Shaping a nanobody against an ester cyclase

A phenylalanine lies among the helices of the target, an ester cyclase from a Chloroflexota bacterium, in a site that mixes greasy and charged side chains. Every structure and binding outcome here is computed, not measured.

The target: MPDSLRDLIHAYALSRDPQFFAPEATIEQMPVGRVVRGRTAIGAMLRSFYLEAFSNGDERIRGIAVDDIRRIGVVESIFRARHARAALGIPLTQVEVPMIGIYEFEADQIARGRVYFDVVTLLGRFRADTATAPGEGEKGRG

The starting nanobody: EVQLVESGGGVVQPGGSLRLSCVASRIPLGMTDIAWYRQTPGNQRDWLATIFSNGRIYYADSVKGRFTVSRDNAKNTVYLQMNSLRPEDTALYYCRDIDKDYWGQGTLVTVSS

Numbering is sequential along each chain. Changed residues belong to the binder, and the partners they touch belong to the target. Each mutant is made from, and compared with, the best design so far, the incumbent.

Problem. Suppose G30S+N54S+I98V is present. Gly30 has no steady partner, Asn54 hydrogen-bonds to Asp7, and Ile98 rests on His10 and Leu14. Does the nanobody become a poorer binder?

Solution. No, it is predicted to be a far better one, and becomes the incumbent. Ser30 stays free, Ser54 keeps the hydrogen bond, and Val98 touches Leu14. Smaller side chains may seat more easily, but the contacts do not explain the gain.

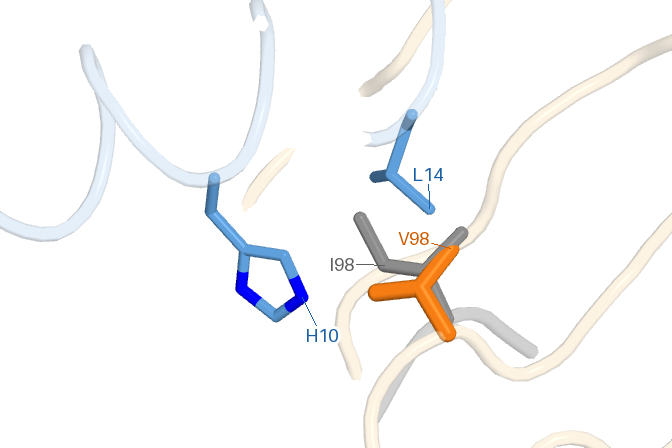
I98V beside target His10 and Leu14, with the old side chain gray, the new orange and the target blue. Only one of the repeated predictions is pictured each time, with dashes for its possible hydrogen bonds; the text goes by what most predictions agree on, which may be fewer bonds.

Problem. Phe52 lies against Asp7, His10 and Ala11. Tyr58 hydrogen-bonds to Asp3 and covers Leu8, Ala11 and Phe20. Arg96 grazes Leu14 and Glu59. How would you characterise F52L+Y58T+R96S?

Solution. Predicted binding is greatly impaired, and no reliable pose emerges. Removing two aromatic rings plausibly leaves the helical surface poorly covered.

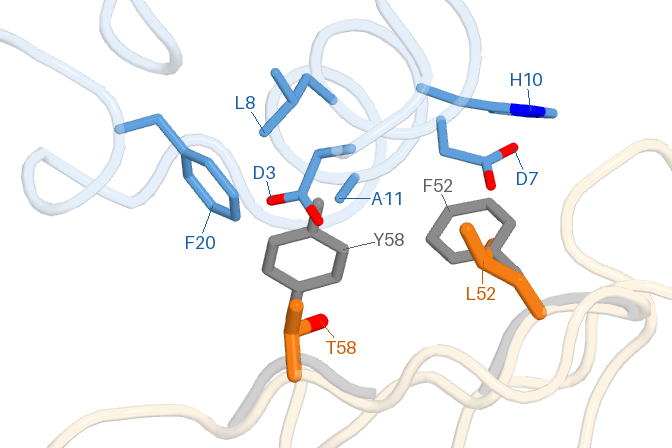
Y58T and F52L overlaid near target Asp7, His10, Ala11 and Phe20.

Problem. Met31 has no steady partner, while Tyr58 meets Asp3, Leu8, Ala11 and Phe20. Is M31D+Y58I deleterious?

Solution. No, it is predicted to be advantageous, and is carried forward. Ile58 gives up the hydrogen bond but packs against all four partners plus Asp7, suggesting that a branched hydrocarbon suits this patch. Binder Asp33 gains a salt bridge to target Arg6, while binder Ser54 loses its bond to Asp7. Asp31 makes no steady contact, yet may share the credit.

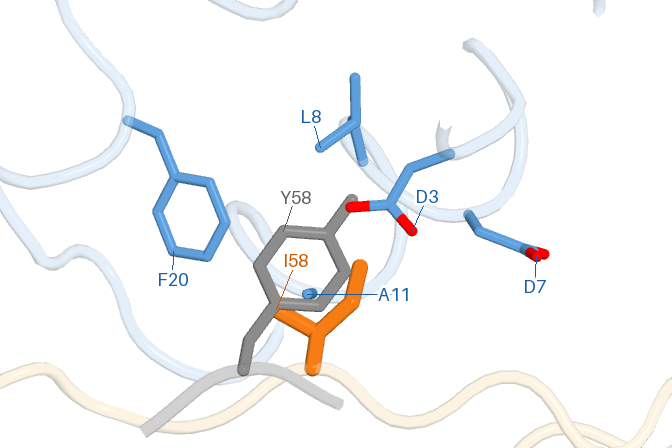
Y58I among target Asp3, Asp7, Leu8, Ala11 and Phe20.

Problem. Tyr59 hydrogen-bonds through its backbone to Gln19. Arg96 now bonds to the backbone of Glu59, near the like charge of Arg80. Does Y59S+R96L affect binding?

Solution. It seems to: predicted binding weakens sharply, with no dependable placement. Leucine removes the repulsion but cannot make arginine's side-chain hydrogen bond, which may matter more.

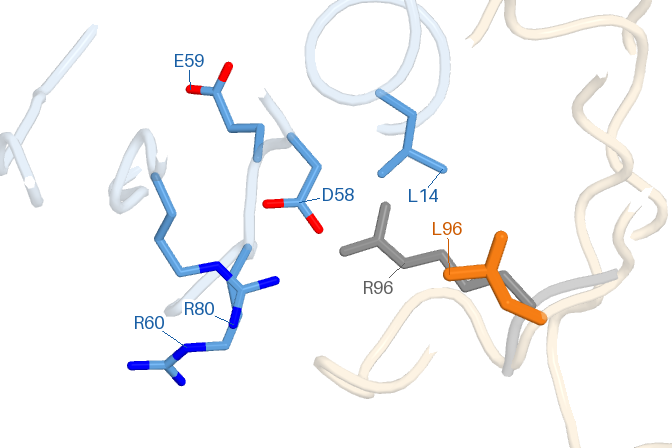
R96L overlaid near target Glu59 and Arg80.

Problem. Phe52 touches Asp7 and His10, and Ile58 fills the Leu8, Ala11 and Phe20 patch. Asp101 lies against Arg60 and pairs with Arg80, close to the target's acidic Asp58. Is F52L+I58V+D101T a stronger or a weaker candidate?

Solution. Much weaker, by prediction, and without a settled pose. Two hydrophobic side chains shrink and a salt bridge becomes impossible; any of these could contribute.

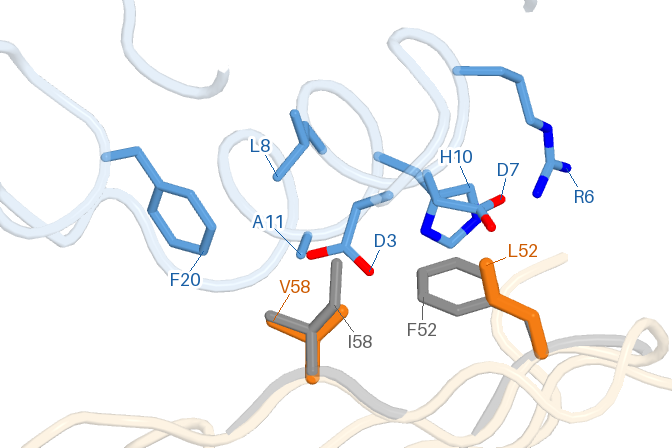
I58V and F52L overlaid near target Asp7, Leu8, His10 and Phe20.

Problem. Take the same residues, Phe52 and Ile58 on the helices and Asp101 by the arginines. Does F52T+I58G+D101W undermine what the incumbent does well?

Solution. Yes, severely in the model, which finds no convincing complex. Threonine and glycine probably leave gaps, while tryptophan brings bulk to a charged corner.

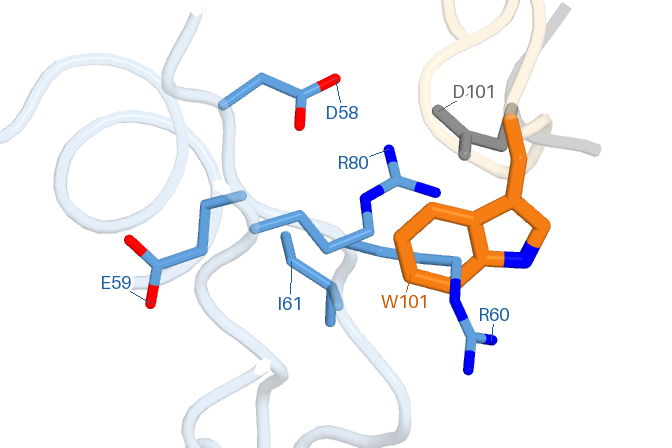
D101W overlaid near target Asp58, Arg60 and Arg80.

Problem. Suppose F52S+Y59V+R96K replaces the residues touching Asp7 and His10, Gln19, and Glu59, respectively. Is the result a poorer binder?

Solution. Yes, a far poorer one is predicted, with its position unresolved. Lysine keeps the positive charge, but that evidently cannot rescue a mutant missing two rings.

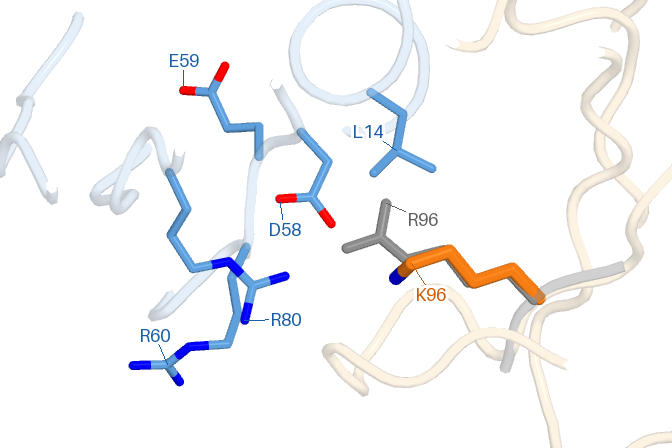
R96K overlaid near target Glu59 and Arg80.

Problem. Arg56 forms a salt bridge with Asp3, Val98 now touches both His10 and Leu14, and Asp101 pairs with Arg80. What is the outcome of R56E+V98I+D101T?

Solution. Heavily impaired binding is predicted, and docking is uncertain. The starting design accommodates Ile98, so suspicion falls more on the lost charge pairs, especially as Glu56 would face another acid.

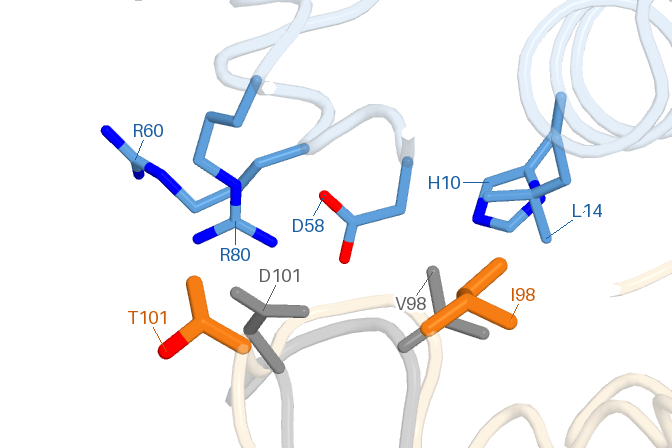
D101T and V98I overlaid near target His10, Leu14 and Arg80.

Problem. Ile58 contacts Leu8, Ala11 and Phe20, and Val98 contacts His10 and Leu14. Is I58T+V98S deleterious?

Solution. Yes, strongly so in the prediction, which yields no trustworthy pose. Both changes put small hydroxyl-bearing side chains against greasy surface, probably sacrificing packing.

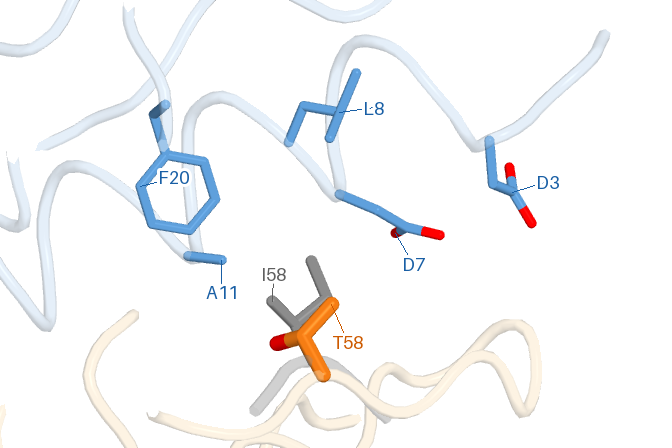
I58T beside target Leu8, Ala11 and Phe20.

Problem. Asp33 pairs with Arg6, and Ile58 reaches Asp3, Asp7, Leu8, Ala11 and Phe20. Does D33N+I58L make a difference?

Solution. It seems to: modelled binding falls steeply. Neutral Asn33 loses the salt bridge and leans on His10, while Leu58 retains only Leu8 and Ala11. Leucine and isoleucine are isomers, so branching may matter alongside the missing charge.

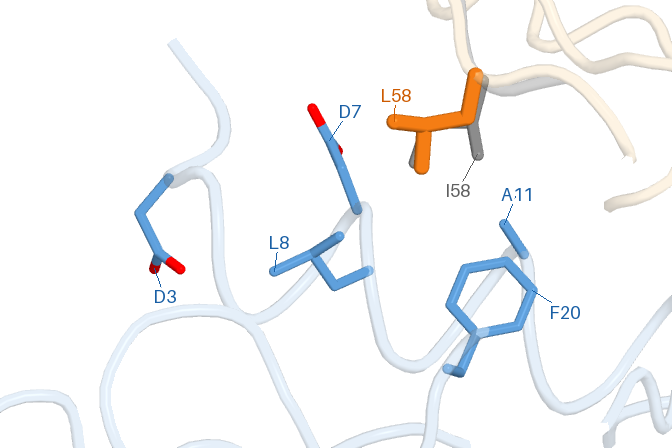
I58L beside target Leu8, Ala11 and Phe20.

Problem. Ser54 only brushes Asp7, while Ile58 occupies the patch by Phe20. Would S54M+I58V be stronger or weaker?

Solution. Far weaker, the prediction suggests, with no clear binding position. Methionine may crowd the acid, or valine may be too short for the patch.

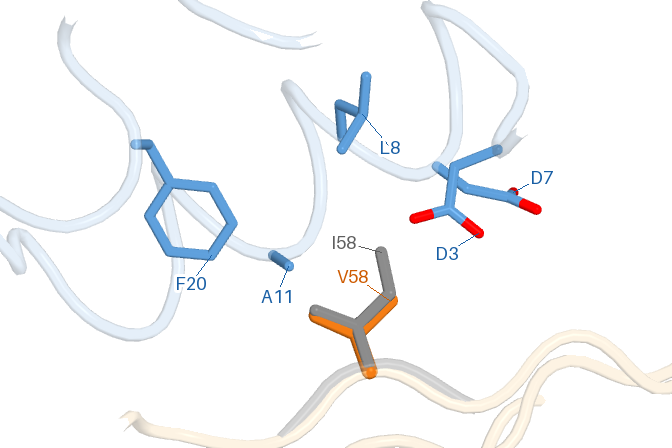
I58V overlaid near target Asp7, Leu8, Ala11 and Phe20.

Problem. Ile58 covers Leu8, Ala11 and Phe20, Tyr59 holds Gln19, and Arg96 holds Glu59. Does I58V+Y59L+R96N undermine the incumbent?

Solution. Yes, predicted binding drops greatly and no firm pose remains. Leu59 could still offer a backbone bond, so shorter reach at 58 and 96 is a plausible cause.

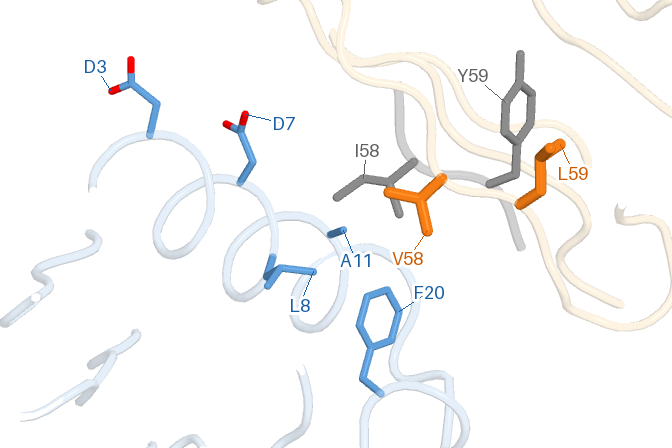
I58V and Y59L near target Leu8, Ala11 and Phe20.

Problem. Suppose D33Q+R56K alters the residues that form salt bridges with Arg6 and Asp3. Does the binder become poorer?

Solution. Yes, much poorer by prediction. Gln33 hydrogen-bonds to Asp7 instead, and Lys56, though positive, scarcely reaches Asp3. Losing both bridges is a likely reason.

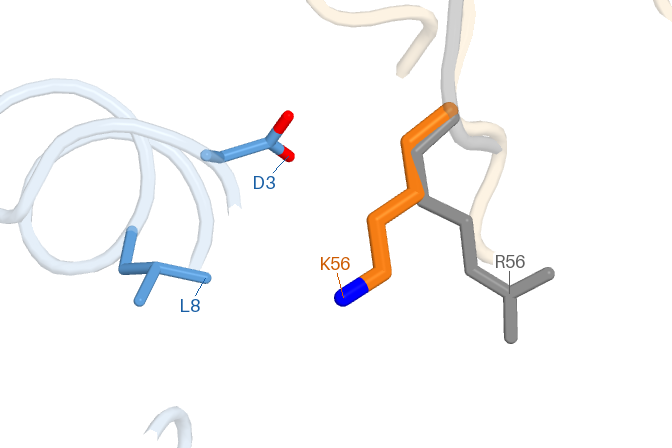
R56K, with the old binder overlaid, near target Asp3 and Leu8.

Problem. Thr50 just grazes Leu14, and Val98 sits against His10 and Leu14. How would you characterise T50Y+V98Y?

Solution. Binding is predicted to be badly impaired, with no credible pose. Two large rings aimed at the same leucine may overcrowd it.

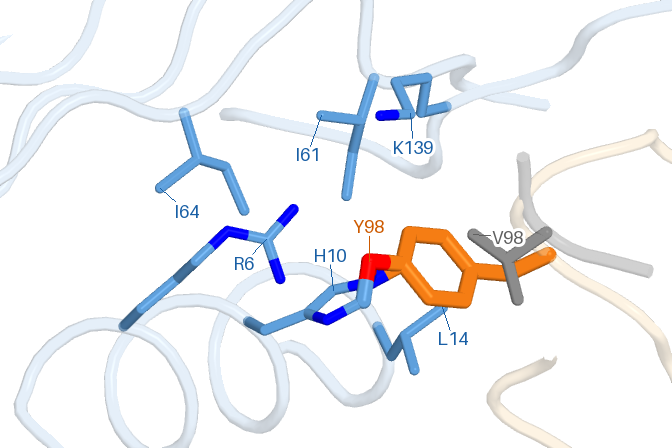
V98Y near target Arg6, His10 and Leu14.

Problem. Ala35 lightly touches Leu14, Val98 meets His10 and Leu14, and Asp101 meets Arg60 and Arg80. Is A35Y+V98D+D101V deleterious?

Solution. No, it is predicted to be about neutral, and the incumbent stays. Tyr35 packs against His10, Ala11 and Leu14 and hydrogen-bonds to the first two. Asp98 also bonds to His10, while Val101 keeps Arg60 but loses the salt bridge. The new contacts may offset the losses.

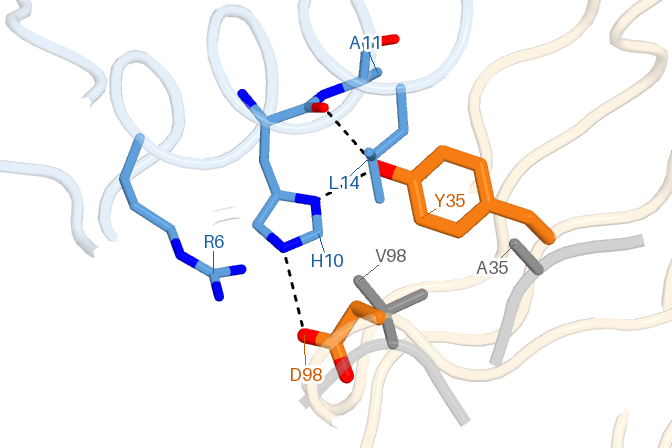
A35Y and V98D beside target His10, Ala11 and Leu14.

The best design overall carries G30S+M31D+N54S+Y58I+I98V. It is predicted to bind far better than the start, with a moderately confident interface.

Its sequence: EVQLVESGGGVVQPGGSLRLSCVASRIPLSDTDIAWYRQTPGNQRDWLATIFSSGRIIYADSVKGRFTVSRDNAKNTVYLQMNSLRPEDTALYYCRDVDKDYWGQGTLVTVSS

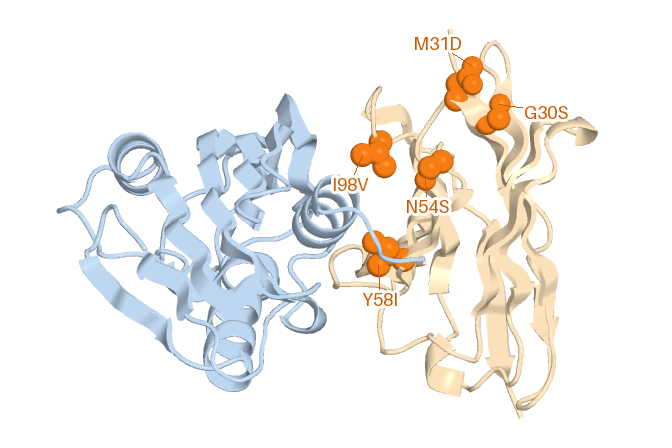
The final complex, target pale blue and binder pale orange, with changed side chains as orange spheres.

What does this target want? The predictions favor close hydrophobic cover of its helices: binder Ile58 over Leu8, Ala11 and Phe20, Phe52 against Asp7 and His10, Val98 on His10 and Leu14, and framework Trp47 across Ala11, Leu14 and Phe20. Around that core they favor complementary charges, with binder Asp33 facing Arg6 and Arg56 facing Asp3. Binder Tyr59 and Arg96 add hydrogen bonds to Gln19 and Glu59, while the bridge from Asp101 to Arg80 appears replaceable when other contacts are gained.

The predictions discourage shrinking 52 or 58, swapping Ile58 for leucine, disturbing the charges at 33 and 56, and placing rings at both 50 and 98. Every mutant combines changes, so these preferences for individual positions remain inferences.